The target is the DUF1997 domain-containing protein from Synechococcus elongatus.

Target sequence: MLSQFAASQTVDLAINQPTARGLQDYLRQSQRIVYTLFNRDQLQVLGDDVYRFEMRPLQFFSLQLRPIVDLAVWTDEAGILQIQSRDCQLRGLDLLAARFQLDLEGELLAESSHHLTGEARLKVEVQMPPLLRLTPRPMLEAAGNALLKGVLLTIRQQIQRRLVEDYLLWSQESFCSSALPPQSN

Starting minibinder: SEEEERVRRRELLRELGHMLDIARRLGGEDREFYREAAERFVEVARRNVDDEEILEEFERRLREIPN

Structure prediction before any mutation:
């Protein structure tokens, strides 16, 4: 039985502190941002803006799932930080499913020098193992969509808690010099 | 089998409990998302679980989510 799950999440943050460097320039530090948002003990650099991320185990009914997702993270010519999944593996003793596909797409952009916005969309298609065949399909869908939403909410929390702090640190690190008097910022 | 049904019921209660716990800690669209997921879960459980005490508990927990 082939099942499909989906979730989406937005983020909208105001940054009210004065900064020496603009938010748009910070978003070009894609590798720094990856290391800020994800635990380094769960990451492996594969090169060419691609990172292998091993998630902590997730519980879904009686199943313990261990997703490993290859993520491309880069900033495009317009200055929008992009995240896009590539290969995905699902490790679990009884989850040698004939089909497992994960599609993550997300963006972060600076609406202004003080306003960060973004969106992420996560879709999963998987063939359910035999032990879940007796669970009614709408219950699997509700639980699966909730699981995906939880993953996206965790990422939003990391953006809200860690990214803003790192941006403020970054803006002061190498740009801190005796300032020329600015007109206004 | 009776044992298989008891295990299934325990798993269903666990999943509903997770969704409701998350919903109580959230607000706005996020809470509404989890409420809707829990409502669908309970609706299907009503047709598939033949234990009124468990169904009453599901219904009670669902009503306790703040609006």
């Amino acid at each position: 039985m082939l099942s499909q799950f989906a979730a989406s999440q937005t983020v909208d943050l105001a940054i009210n502190q004065p900064t020496a460097r603009g938010l748009q320039d910070y978003l070009r530090q894609s590798q720094r941002i990856v290391y800020t948002l994800f635990n380094r003990d769960q990451l492996q650099v594969l090169g060419d803006d691609v990172y292998r991320f091993e998630m902590r185990p997730l519980q879904f009914f009686s199943l313990q799932l261990r997703p490993i997702v290859d993520l491309a993270v880069w900033t495009d010519e317009a200055g929008i930080l992009q995240i896009q999944s590539r290969d995905c593996q699902l490790r679990g003793l009884d989850l040698l499913a004939a089909r497992f596909q994960l599609d993550l797409e997300g963006e972060l952009l600076a609406e202004s020098s003080h306003h960060l916005t973004g969106e992420a969309r996560l879709k999963v298609e998987v063939q359910m193992p035999p032990l879940l065949r007796l669970t009614p399909r709408p219950m699997l869908e509700a639980a699966g969509n909730a699981l995906l939403k939880g993953v996206l909410l965790t990422i939003r929390q990391q953006i809200q808690r860690r990214l803003v702090e790192d941006y403020l640190l970054w803006s002061q690190e190498s740009f801190c010099s005796s300032a020329l008097p600015p007109q206004s910022n | 089998s009776e044992e298989e049904e008891r295990v299934r019921r325990r798993e269903l209660l666990r999943e509903l409990g997770h969704m409701l716990d998350i919903a109580r800690r959230l607000g706005g669209e996020d809470r509404e998302f989890y409420r809707e997921a829990a409502e669908r879960f309970v609706e299907v459980a009503r047709r598939n679980v033949d234990d009124e005490e468990i169904l009453e508990e599901f219904e009670r927990r669902l009503r306790e989510i703040p609006n």

Every structure and binding outcome here is computed rather than measured.

Problem. The binder's Arg8, in helix 1, grazes target Leu134 and Pro136. Is the Arg8→Gln version a better binder?

Solution. Yes, it is predicted to be better, and it becomes the parent, the design on which further swaps are made. Gln8 only brushes target Thr135, so the contacts do not explain the gain.

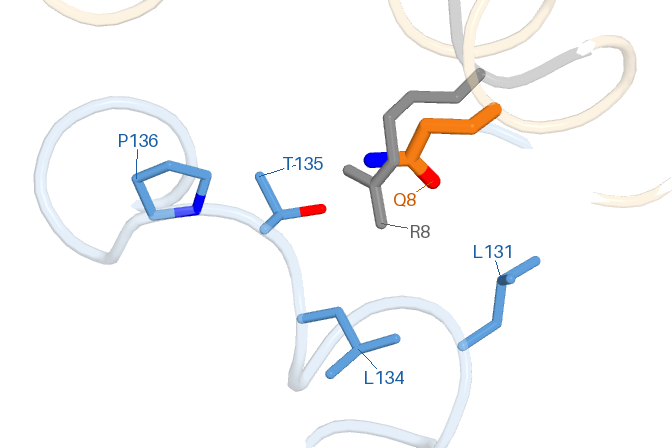
Arg8→Gln, with the old side chain gray, the new one orange, and target Leu134, Thr135 and Pro136 blue. Here and below, any dashes link polar atoms that lie close in one sampled model; the text follows the consensus of the predictions, so the two can differ.

Problem. Loop residue Leu26 skims target Leu153. In helix 2, Ala37 grazes target Ala142 and Ala146, and Phe41 rests on target Met139. Will the target be bound less tightly after Leu26→Tyr, Ala37→Ser and Phe41→Glu?

Solution. Yes, far less tightly in the prediction, and the parent stays. No reliable complex emerges. A charge against greasy Met139 is a plausible cause, though this step does not isolate it.

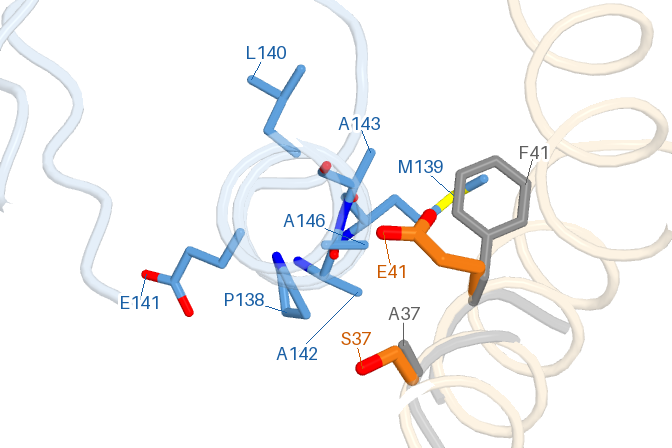
Phe41→Glu and Ala37→Ser near target Met139, Ala142 and Ala146.

Problem. In helix 2, Phe33 lies against target Ala146 and Lys149, while Phe41 and Ala45 meet target Met139. With Phe33→Trp, Phe41→Asp and Ala45→Glu, should we expect improvement?

Solution. No, expect a steep decline. The binder cannot be placed with confidence, perhaps because two carboxylates would have to shed water beside Met139.

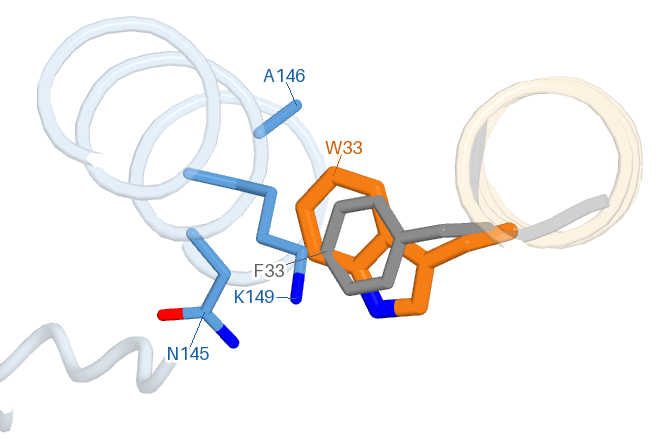
Phe33→Trp beside target Ala146 and Lys149.

Problem. In helix 1, Glu11 touches target Phe61 and hydrogen-bonds to target Ser62, Glu15 bonds to the Phe61 backbone, and Met19 contacts target Ala146. How would binding shift with Glu11→Asp, Glu15→Thr and Met19→Pro?

Solution. It is predicted to weaken greatly. The docking becomes uncertain: proline may disrupt the helix, and threonine may fall short of Phe61.

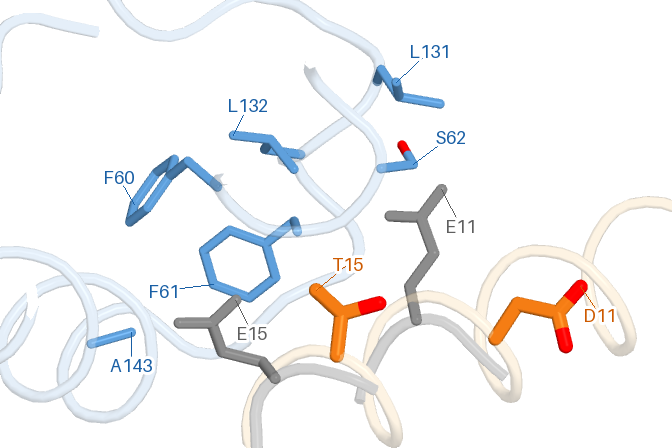
Glu15→Thr and Glu11→Asp near target Phe61 and Ser62.

Problem. Asp30, in helix 2, leans on target Leu153 and forms a salt bridge with target Arg156. Does Asp30→Trp make a better binder?

Solution. No, a much poorer one is predicted, with no dependable placement. The bulky indole probably fits badly where a small polar group meets Arg156.

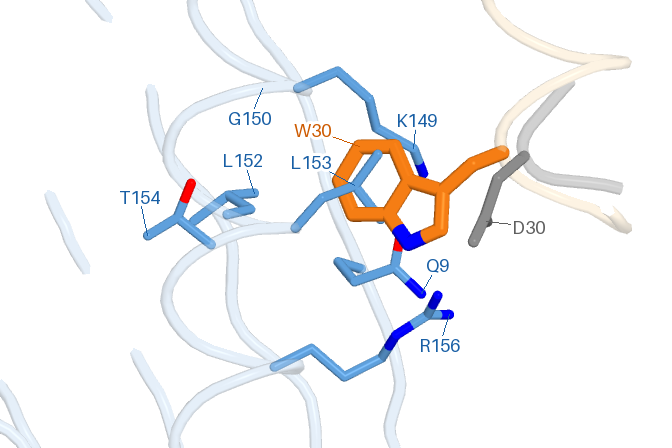
Asp30→Trp beside target Leu153 and Arg156.

Problem. Glu11 contacts target Phe61 and Ser62, Arg25 in helix 1 has no lasting partner, and Asn48 in helix 2 meets target Pro136. Will the target be held less tightly after Glu11→Asp, Arg25→Asp and Asn48→Tyr?

Solution. No, more tightly by prediction, and all three swaps enter the parent. Asp11 keeps both contacts and hydrogen-bonds to the Ser62 backbone, Asp25 remains unpartnered, and Tyr48 lies on Pro136. The backbone bond or an aromatic ring against proline could help, but their effects are not separated.

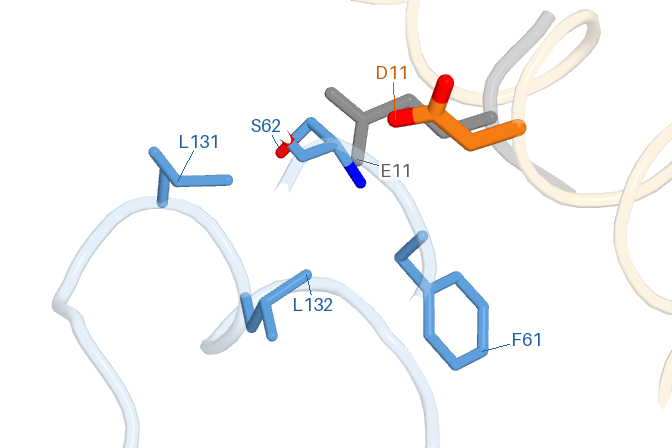
Glu11→Asp beside target Phe61 and Ser62.

Problem. Asp11 bonds to target Ser62, Asp30 pairs with target Arg156, and Ala37 brushes target Ala142. Should Asp11→Phe, Asp30→Glu and Ala37→Gly improve the binder?

Solution. No, expect a large decline, without a trustworthy complex. Phenylalanine cannot supply the side-chain hydrogen bond, and glycine may loosen helix 2.

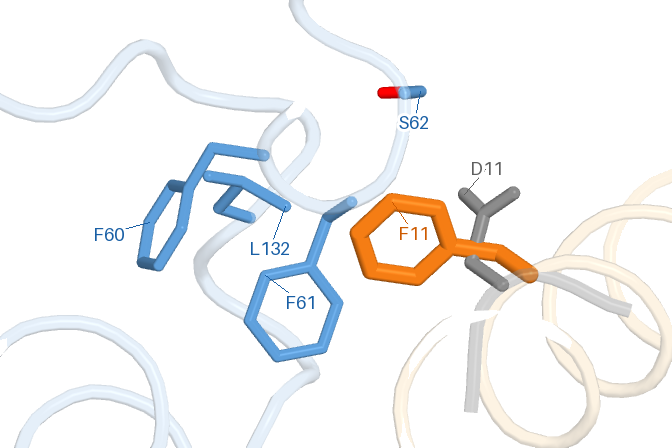
Asp11→Phe near target Phe61 and Ser62.

Problem. Tyr34, in helix 2, hydrogen-bonds to the backbone of target Ala146 and Gly150. Phe41 touches target Phe61 and Met139, and Tyr48 covers target Pro136. How would binding respond to Tyr34→Phe, Phe41→Tyr and Tyr48→Glu?

Solution. Predicted binding hardly shifts, so the parent stays. Phe34 loses the hydrogen bonds but still contacts target Ala146, Lys149 and Leu153. Tyr41 keeps Met139, which binder Ala45 now also meets, and Glu48 keeps Pro136. Retained packing may matter more than the Tyr34 hydroxyl.

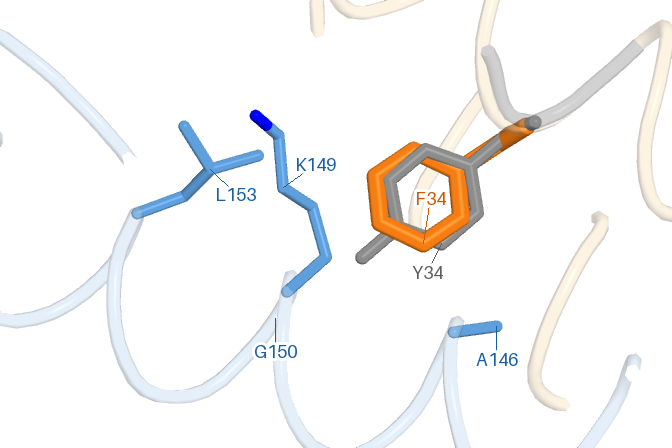
Tyr34→Phe among target Ala146, Lys149, Gly150 and Leu153.

Problem. Phe41 and, lightly, Ala45 touch target Met139, while Tyr48 sits on target Pro136. Is a version with Phe41→Tyr, Ala45→Pro and Tyr48→Leu better than the parent?

Solution. No, it is predicted to be far poorer, and its position is unresolved. Tyr41 is tolerated in the previous step, so suspicion falls mainly on proline distorting helix 2, although Leu48 may contribute.

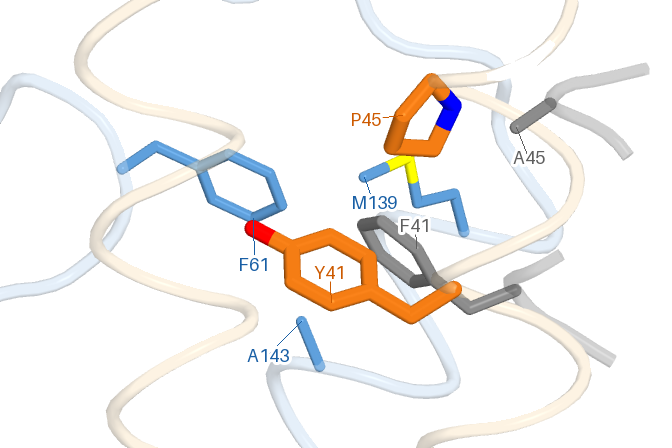
Phe41→Tyr and Ala45→Pro near target Phe61 and Met139.

Problem. Phe33 presses against target Ala146 and Lys149. Will Phe33→Leu alone loosen binding?

Solution. Yes, modelled binding is much looser, with no convincing arrangement. In this parent, the smaller leucine may be unable to replace the ring's broad contact.

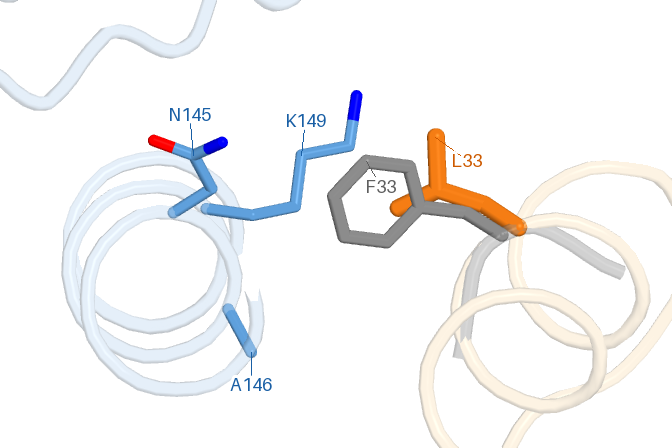
Phe33→Leu beside target Ala146 and Lys149.

Problem. Glu15 bonds to the target backbone at Phe61, Tyr34 does so at Ala146 and Gly150, and Tyr48 meets target Pro136. Should we expect a gain from Glu15→Asp, Tyr34→Phe and Tyr48→Arg?

Solution. No, expect a sharp decline. No clear interface is found. Since Phe34 is tolerated earlier, the shorter reach of Asp15 or the charge of Arg48 seems likelier to be responsible.

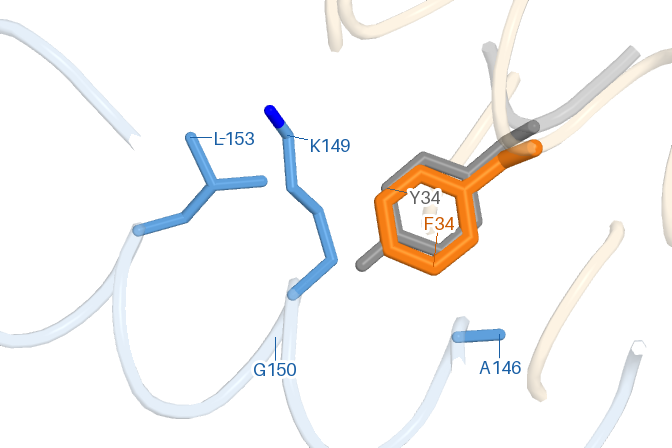
Tyr34→Phe near target Ala146 and Gly150.

Problem. Asp11 touches target Phe61 and bonds to the backbone of target Ser62. How would binding change with Asp11→Glu?

Solution. It is expected to weaken severely, leaving the docking in doubt. An extra methylene may misplace the carboxylate. Yet Glu11 serves in the earliest designs, so the preference seems to depend on the rest of the binder.

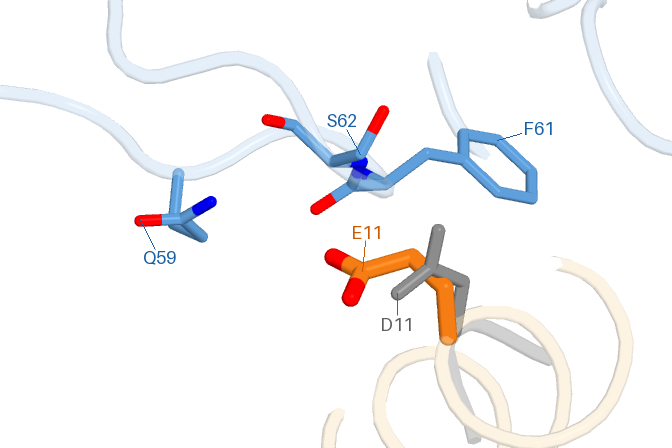
Asp11→Glu near target Gln59, Phe61 and Ser62.

Problem. The parent retains Asp11 against target Phe61 and Ser62. Is the Asp11→Asn version better?

Solution. No, it is computed to be much poorer, with no secure placement. Asparagine is nearly the same size, which suggests that charge or a second accepting oxygen matters here.

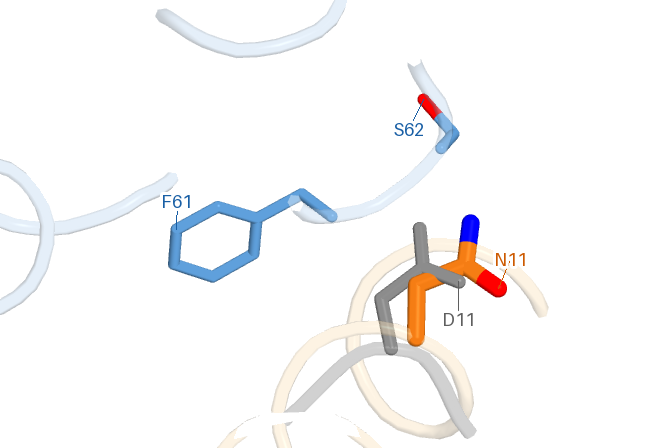
Asp11→Asn beside target Phe61 and Ser62.

Problem. Leu12, in helix 1, contacts target Met139, while Phe33 and Tyr34 cover target Ala146 and Lys149. Will the target be bound less tightly after Leu12→Tyr, Phe33→Met and Tyr34→Lys?

Solution. Yes, far less tightly by prediction. No credible complex forms, possibly through crowding at Met139 or the loss of two neighbouring rings.

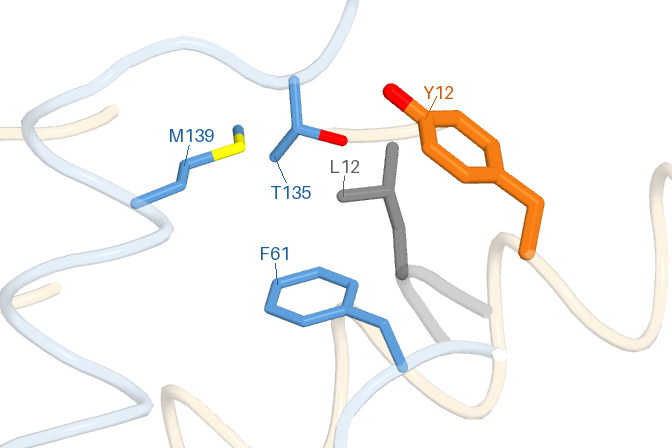
Leu12→Tyr near target Phe61, Thr135 and Met139.

Problem. Asp30 pairs with target Arg156, Phe33 lies on target Ala146 and Lys149, and Ala37 skims target Ala142. If we introduce Asp30→Asn, Phe33→Leu and Ala37→Ser, should the binder improve?

Solution. Yes, a large improvement is expected, and this becomes the parent. Asn30 trades the salt bridge for hydrogen bonds to target Arg156 and Gln160, and touches target Leu153 and Gln157. Leu33 meets Leu153, and Ser37 meets Ala146.

Elsewhere, binder Glu4, Arg14 and Glu15 gain packing against target Leu134, Ser62 and Ala143, respectively. Arg14 loses its backbone bond to target Phe61, and binder Tyr34 loses its Ala146 bond and Lys149 contact. Because Leu33 fares badly alone, the swaps probably cooperate to reseat the binder.

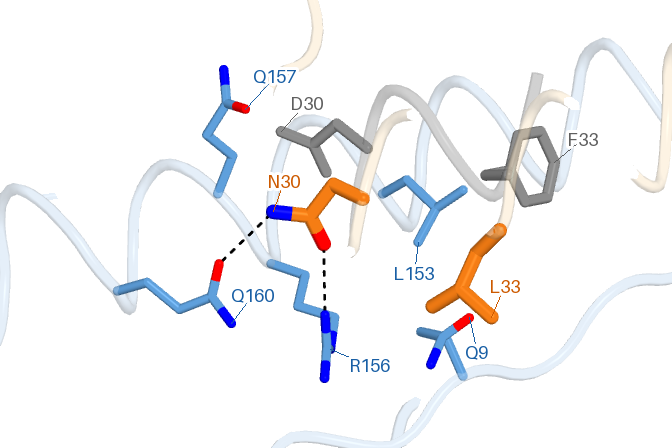
Asp30→Asn and Phe33→Leu near target Leu153, Arg156, Gln157 and Gln160.

Problem. Tyr34 now rests on target Gly150 and Leu153, Ser37 on target Ala146, and Tyr48 on target Pro136, Pro138 and Met139. How would binding shift with Tyr34→Met, Ser37→Met and Tyr48→Arg?

Solution. Predicted binding weakens drastically, and no firm placement results. Methionine may be too large at position 37, and two aromatic contacts disappear at once.

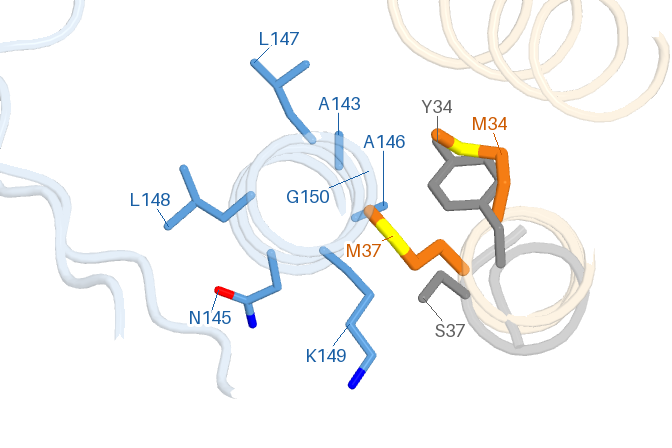
Ser37→Met and Tyr34→Met near target Ala146 and Gly150.

Problem. Glu5 in helix 1 and Gly28 in the loop lack stable contacts, while Gln8 bonds to the backbone of target Leu134 and touches target Pro136. Do Glu5→Ala, Gln8→Arg and Gly28→Pro give a better binder?

Solution. No, the two are predicted to be on par, and the parent stays. Ala5 and Pro28 remain unengaged, and Arg8 keeps only Pro136. Binder Glu29 gains a hydrogen bond to target Gln160 while Asn30 loses target Gln157, so gains and losses may cancel.

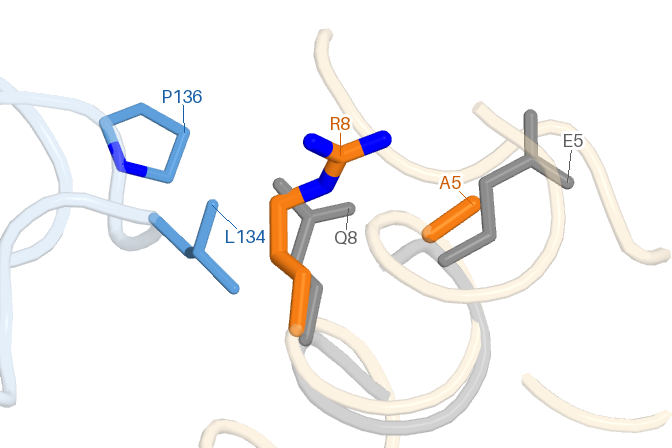
Gln8→Arg and Glu5→Ala with target Leu134 and Pro136.

Problem. Leu12 meets target Met139, Asn30 bonds to target Arg156 and Gln160, and Ser37 touches target Ala146. Will binding be looser after Leu12→Trp, Asn30→Trp and Ser37→Tyr?

Solution. Yes, much looser in the prediction, with no reliable docking. Three large aromatics probably overcrowd the interface, and Trp30 is already damaging alone in an earlier parent.

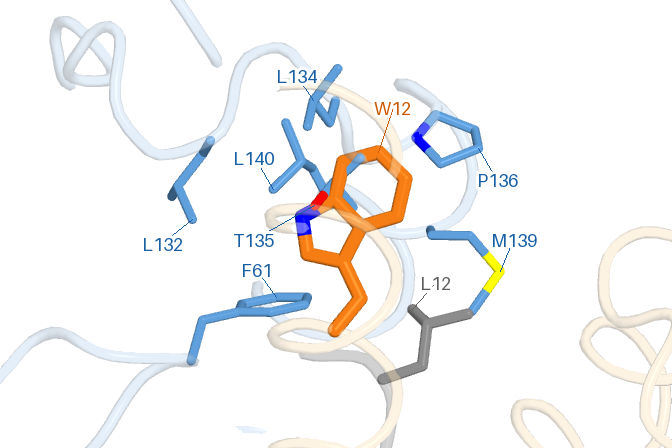
Leu12→Trp near target Phe61, Pro136 and Met139.

The best design overall, predicted to bind far better than the start, carries Arg8→Gln, Glu11→Asp, Arg25→Asp, Asp30→Asn, Phe33→Leu, Ala37→Ser and Asn48→Tyr.

Final sequence: SEEEERVQRRDLLRELGHMLDIARDLGGENRELYRESAERFVEVARRYVDDEEILEEFERRLREIPN

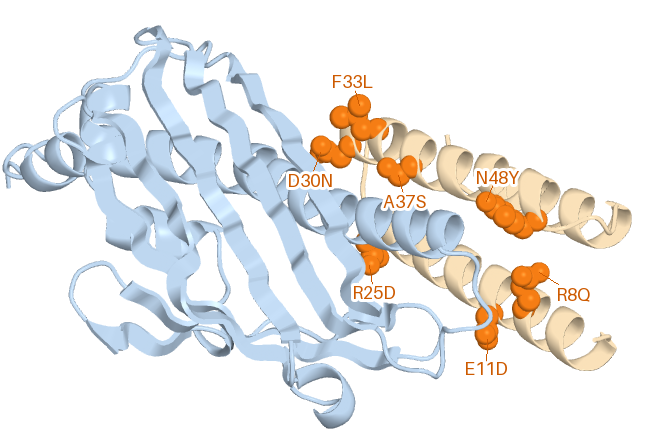
The final complex, with the target pale blue, the binder pale orange and the changed side chains as orange spheres.

The predictions favor a nonpolar centre: binder Leu12, Met19, Phe41, Val44 and Ala45 against the target helix from Pro138 to Ala146, with Tyr48 over target Pro136. At the target's Phe61–Ser62 loop, they favor Asp11 together with Glu15 and His18, both of which hydrogen-bond to the backbone. Farther along the target helix, from Ala146 to Gln160, they favor hydrogen-bonding Asn30, aliphatic Leu33 and small Ser37 as a set, alongside an aromatic ring at binder position 34.

They disfavor tryptophan at 30, Leu33 without its partners, and even conservative replacements of Asp11. Less certainly, since these swaps come in groups, they also disfavor acids facing target Met139, prolines within the binder's helices, and bulky side chains at 12 or 37.